# Tuning a helical minibinder against ribosomal protein uS15

The target was bacterial small ribosomal subunit protein uS15: MPYTGSKQEAIETLQNHEFDTGSTEVQIGVLTTRIVHLTEHLREHKHDHHSRRGLLKLVGKRGSLLRYLREKNPDRYSQVVTTLELRR

The starting design was an 82-residue minibinder: SLDERIWEKFLELFLETMEAIAGFIETLETADEIYEWFEEILEEGIEQMSKGYNRSDVEKVVEKYKDELYKIFLEFIKKLKQ

The two are predicted to dock like this:
Amino acid sequence: MPYTGSKQEAIETLQNHEFDTGSTEVQIGVLTTRIVHLTEHLREHKHDHHSRRGLLKLVGKRGSLLRYLREKNPDRYSQVVTTLELRR
Amino acid sequence: SLDERIWEKFLELFLETMEAIAGFIETLETADEIYEWFEEILEEGIEQMSKGYNRSDVEKVVEKYKDELYKIFLEFIKKLKQ
Repeated sequence: MPYTGSKQEAIETLQNHEFDTGSTEVQIGVLTTRIVHLTEHLREHKHDHHSRRGLLKLVGKRGSLLRYLREKNPDRYSQVVTTLELRR
Repeated sequence: SLDERIWEKFLELFLETMEAIAGFIETLETADEIYEWFEEILEEGIEQMSKGYNRSDVEKVVEKYKDELYKIFLEFIKKLKQ
């Protein structure tokens, strides 16, 4: 039985810092939440071209922030990637 | 060379994007769906690269390697469905 919090709880933990909009980690968490929700939407609405484009833009922005974080603070990058269960 | 640098960076972005949406990509079934998403992923990568490179230079490299990128995309989908 998994004991640790869910991926959604991990995302919410990062979002609890959303009032610090300058934090790269907070932005990555918000983007991850949006990506998860939009991915679920597209599974049922595959021909929604606006959502398709939106998903790819969010993924690109998150990728840029992750690369920035890895360069500036590799330890925090590793923690964020593990916490959010992100693939590289 | 410029082309080699563009190719290396583009391939990195391409792989990152596929992995980031792997949960969705594995649901693609028809050839039309697969190709449509492939083209959208290429366009987003081109847009990202165009922030640092001349867009025409990026497009030429992507077109040169488009068949290889498509094979990579198909292999990725195949692995996800195993």

The site was mostly helical, with a hydrophobic patch of target Leu42, Leu55, Leu56 and Val59 bordered by basic Arg43, Lys46, Arg52, Arg53, Lys57 and Arg67. Binder helices 1 and 2 covered the patch and offered glutamates to its rim.

All structures and binding effects here were computed, not measured. Each variant was built on the current lead and compared with it, and its mutations were carried forward only if it became the new lead.

## Arginine in place of Lys79

Binder Lys79, on helix 3, had no lasting contact with the target. Arginine there was predicted to be harmless. It kept the positive charge and likewise found no steady partner.

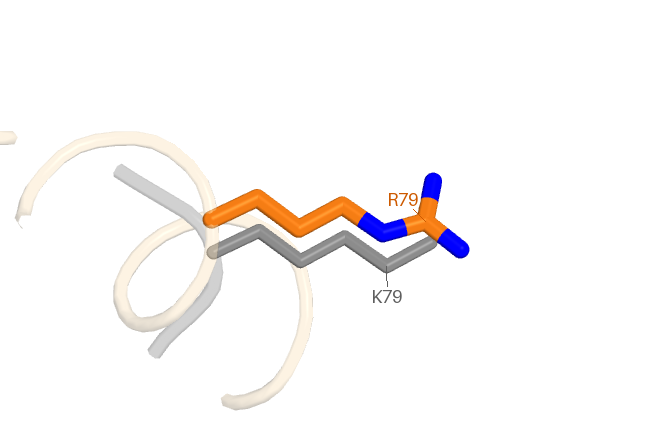
Arginine (orange) in place of binder Lys79 (gray), with no target residue, blue in other close-ups, near enough to draw. Dashes in these pictures mark polar contacts in a single prediction; the description keeps to bonds found in a majority of the models.

## Glutamate in place of Gln48

Binder Gln48, on helix 2, rested against target Gly60. Glutamate was predicted to destabilize the complex. It lost that contact and only grazed target Ser64. A charge may be less suitable than a neutral amide against the backbone that a glycine exposes.

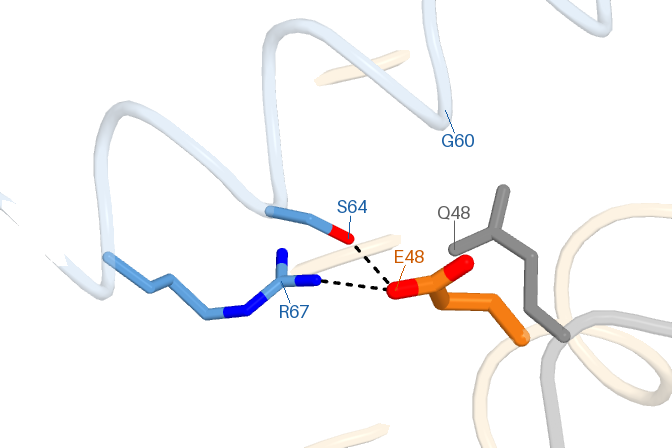
Glutamate in place of binder Gln48, with target Gly60, Ser64 and Arg67.

## Glutamines in place of Trp37 and Glu40

On binder helix 2, Trp37 lay against target Leu42, Arg52 and Leu56, and Glu40 also leaned on that arginine. Making both glutamine was predicted to be very harmful, and no reliable binding pose emerged. Losing an aromatic ring or a negative charge could each matter, but this variant did not separate them.

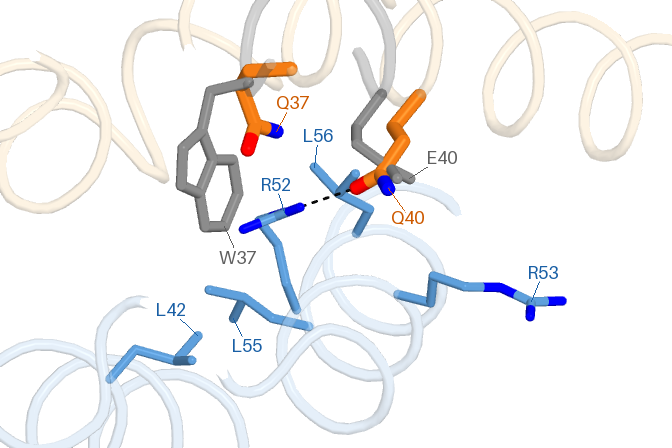
Glutamines in place of binder Trp37 and Glu40, with target Leu42, Arg52 and Leu56.

## Glutamine in place of Leu80

Binder Leu80, on helix 3, just brushed target Arg87. Glutamine left predicted stability about the same. It made no persistent target contact, but there had been little to lose.

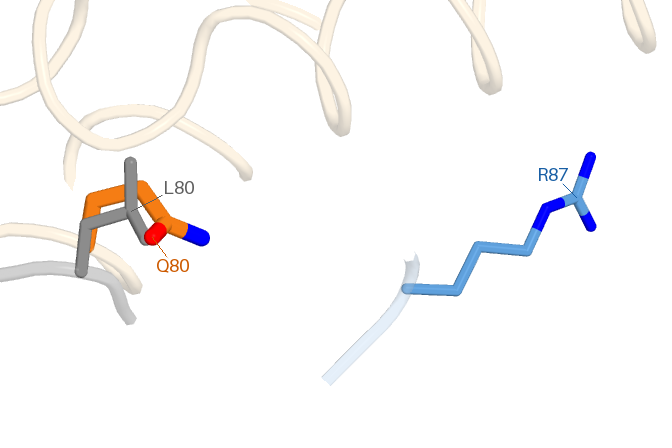
Glutamine in place of binder Leu80, with target Arg87.

## Arginine in place of Glu40

This mutation reversed the charge of binder Glu40, which sat against target Arg52. It was predicted to destabilize the complex severely, leaving the binder without a dependable placement. Repulsion from the target arginine was a likely cause.

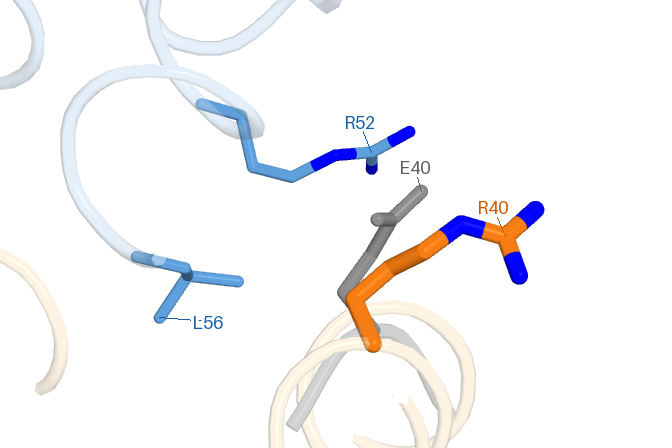
Arginine in place of binder Glu40, with target Arg52 and Leu56.

## Tyrosine in place of Glu12

Binder Glu12, on helix 1, only just reached target Arg70. Tyrosine was predicted to be neutral. It formed a hydrogen bond to that arginine, perhaps merely making up for the lost charge attraction.

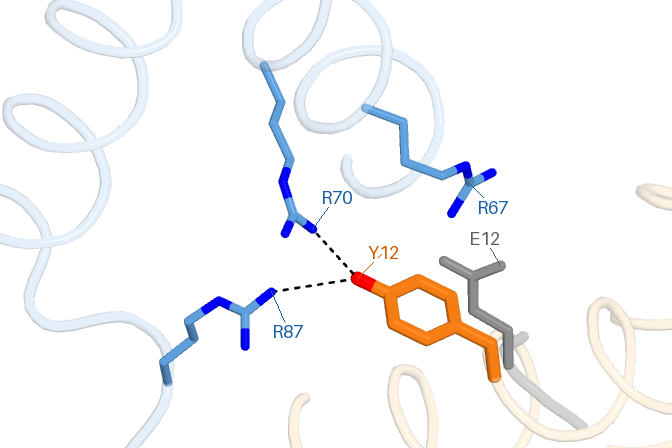
Tyrosine in place of binder Glu12, with target Arg67, Arg70 and Arg87.

## Tryptophan in place of Phe24

Binder Phe24, on helix 1, pressed against target Leu42. The larger tryptophan was predicted to be harmful, although it touched both target Leu42 and Arg43. The contacts did not explain the loss; possibly the rigid double ring fitted awkwardly.

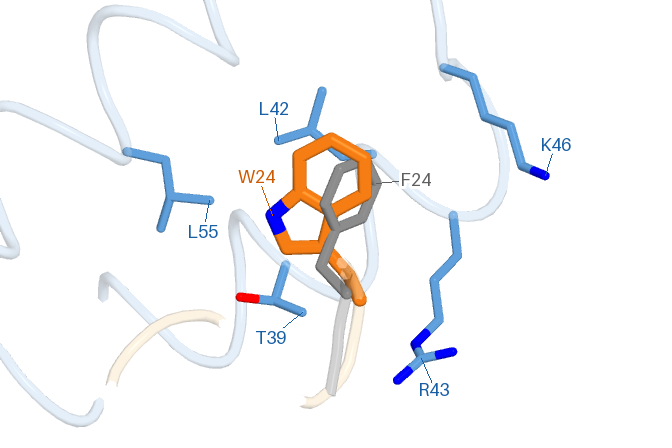
Tryptophan in place of binder Phe24, with target Leu42, Arg43 and Lys46.

## Methionine in place of Phe24

Here the same binder ring on target Leu42 gave way to methionine. This was predicted to stabilize the complex, and the variant became the current lead. Met24 contacted target Leu42, Arg43 and Lys46. Binder Glu26 gained a salt bridge to target Arg43, while binder Trp37 came off target Leu56. A flexible hydrophobic chain probably followed this surface better than either ring.

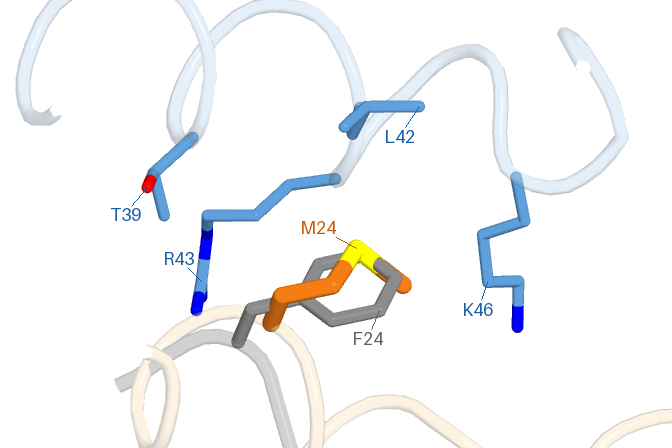
Methionine in place of binder Phe24, with target Thr39, Leu42, Arg43 and Lys46.

## Aspartate in place of Glu26, tyrosine in place of Trp37

Binder Glu26 paired with target Arg43, and binder Trp37 now lay against target Leu42, Arg52 and Leu55. Together, aspartate and tyrosine were predicted to be harmless.

Asp26 kept the salt bridge, and Tyr37 met target Arg52 and Leu56. Binder Met24 traded target Lys46 for Thr39, while that lysine gained packing from binder Thr27 and a salt bridge from binder Glu29. Binder Glu40 stopped leaning on target Arg52. The gains and losses apparently balanced.

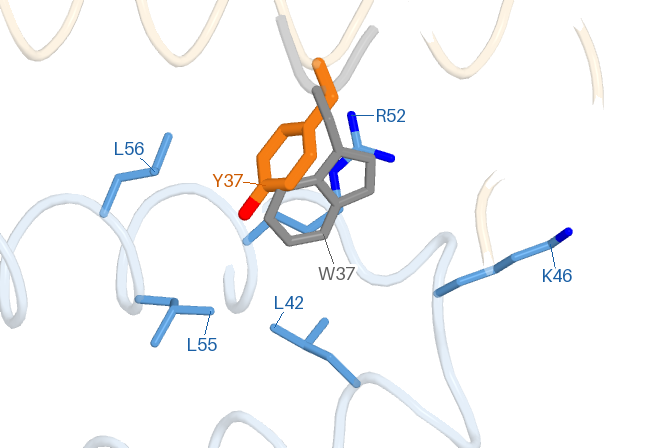
Tyrosine in place of binder Trp37, with target Leu42, Arg52, Leu55 and Leu56.

## Aspartate in place of Thr17

In the current lead, Thr17 on helix 1 lightly touched target Leu56 and Val59. Aspartate was predicted to destabilize the complex. Only a faint contact with target Val59 remained, and the likely cost was a carboxylate beside hydrophobic side chains.

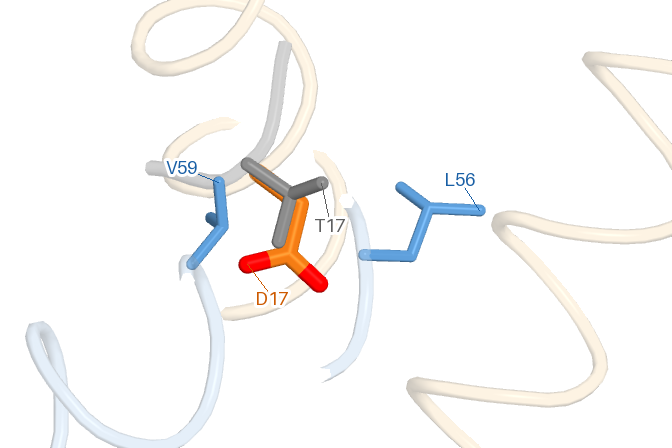
Aspartate in place of binder Thr17, with target Leu56 and Val59.

## Serine in place of Thr27

Binder Thr27, late in helix 1, rested on target Arg43 and made a backbone hydrogen bond to target Lys46. Serine was predicted to make little difference. Both contacts survived, suggesting that the methyl group was dispensable, although binder Glu26 lost its salt bridge to target Arg43.

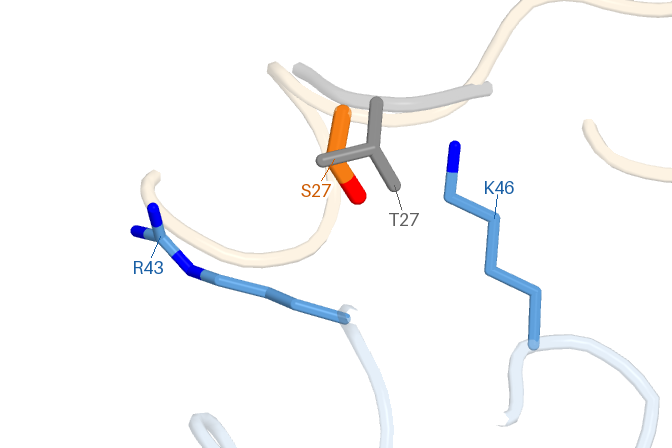
Serine in place of binder Thr27, with target Arg43 and Lys46.

## Tyrosine in place of Glu19, phenylalanine in place of Glu47

Binder Glu19, on helix 1, skimmed target Arg87 and Arg88, while binder Glu47, on helix 2, formed salt bridges with target Arg53 and Lys57. The two aromatic mutations were jointly predicted to be harmless. Tyr19 settled against target Arg87, and Phe47 only grazed target Lys57. Either the new packing offset the lost bridges, or those bridges had contributed little.

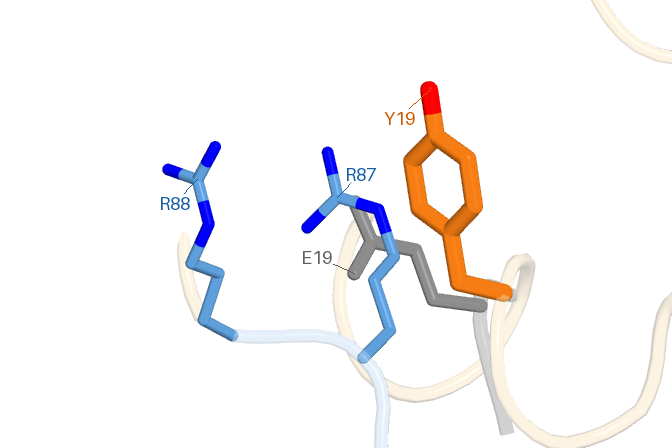
Tyrosine in place of binder Glu19, with target Arg87 and Arg88.

## Threonine in place of Glu33

Binder Glu33, on helix 2, faced a target loop, forming a salt bridge with Lys46 and touching His47. With threonine, predicted stability was essentially unchanged. The histidine contact remained, but target Lys46 lost both that bridge and its backbone hydrogen bond with binder Thr27, so neither seemed essential.

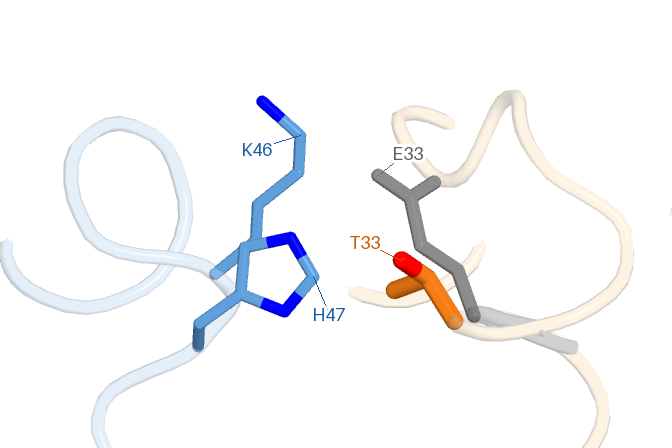
Threonine in place of binder Glu33, with target Lys46 and His47.

## Tyrosine in place of Ile21, aspartate in place of Thr27

Binder Ile21, on helix 1, sat against target Leu55, and binder Thr27 engaged target Arg43 and Lys46. Introducing tyrosine and aspartate was predicted to destabilize the complex greatly. No trustworthy pose remained to inspect. Tyrosine may have crowded the hydrophobic patch, but the aspartate could also have been responsible.

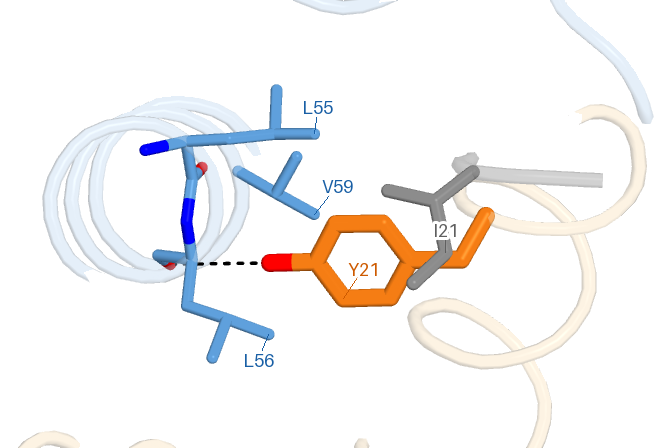
Tyrosine in place of binder Ile21, with target Leu55, Leu56 and Val59.

## Arginine in place of Leu13

Binder Leu13, on helix 1, made glancing contact with target Arg67. Arginine was predicted to be helpful and joined Met24 in the current lead. Arg13 lay against target Arg67 despite their like charges, and binder Glu19 gained contact with target Arg87. Arginines can stack, and nearby binder Glu16 may have eased the repulsion, though that explanation was tentative.

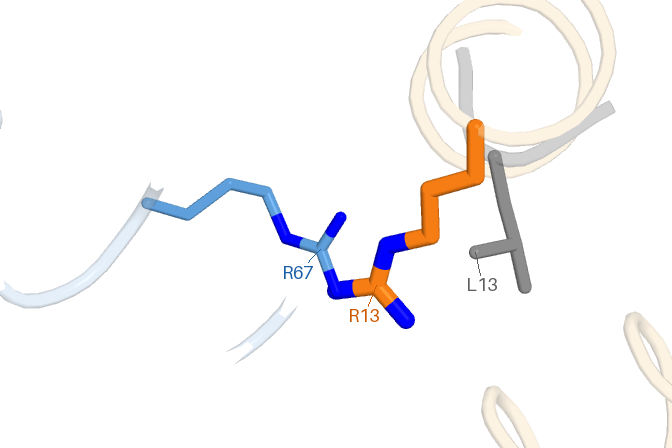
Arginine in place of binder Leu13, with target Arg67.

## Threonine in place of Ile21, phenylalanine in place of Trp37

Binder Ile21 touched target Leu55, and binder Trp37 covered target Leu42, Arg52 and Leu55. Threonine and phenylalanine together were predicted to stabilize the complex, and both were kept.

Thr21 held on to target Leu55, while Phe37 met target Leu56, which binder Ile41 no longer packed against. Target Arg52 gained a contact with binder Met24 and a salt bridge with binder Glu40, and binder Glu29 paired with target Lys46. Smaller side chains may have let the helices seat better, but neither mutation was tested alone.

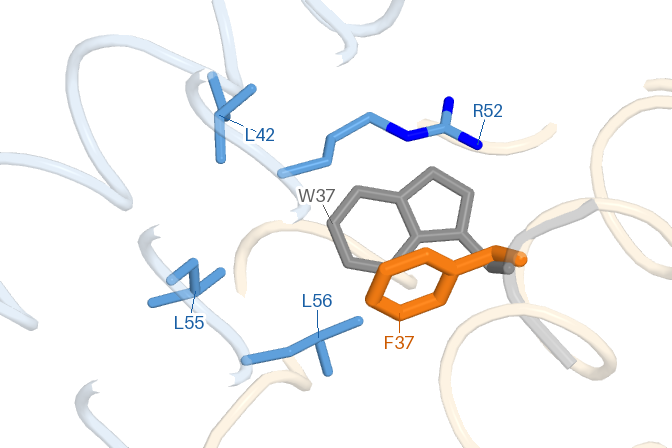
Phenylalanine in place of binder Trp37, with target Leu42, Arg52, Leu55 and Leu56.

## The resulting design

The best design overall carried Arg13, Thr21, Met24 and Phe37, and was predicted to form a far more stable complex than the starting design.

Its sequence was: SLDERIWEKFLERFLETMEATAGMIETLETADEIYEFFEEILEEGIEQMSKGYNRSDVEKVVEKYKDELYKIFLEFIKKLKQ

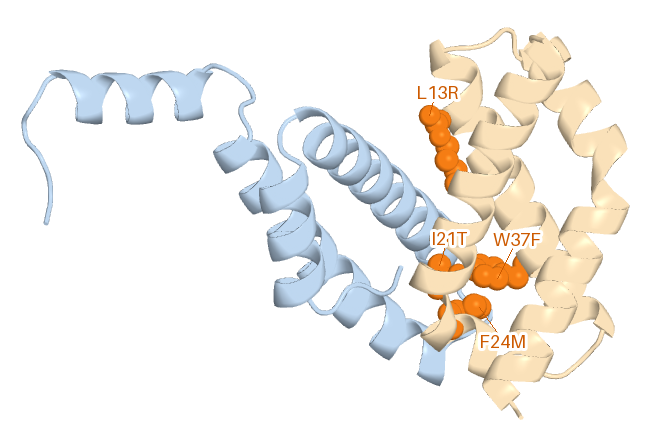
The whole final complex, with the target pale blue, the binder pale orange and the mutated side chains as orange spheres.

## What uS15 wanted from a binder

Over the hydrophobic patch, the predictions favored uncharged side chains of modest size. Binder Thr17 and Ala20 covered target Val59, and flexible Met24 covered target Leu42. Binder Thr21 and aromatic Phe37, favored as a pair, met target Leu55 and Leu56.

Around the basic rim, the favored design was mostly acidic. Binder Glu36 and Glu40 paired with target Arg52, and binder Glu29 and Glu33 with target Lys46. Binder Glu12, Glu16, Glu26 and Glu44 bridged to target Arg70, Arg67, Arg43 and Lys57, respectively. Charge was an incomplete guide, however, since some bridges appeared expendable and binder Arg13 was preferred to leucine beside target Arg67.

The predictions argued against arginine at binder position 40, acids at 17 and 48, and tryptophan at 24. They also strongly disfavored two combinations: glutamines at 37 and 40, and tyrosine at 21 with aspartate at 27.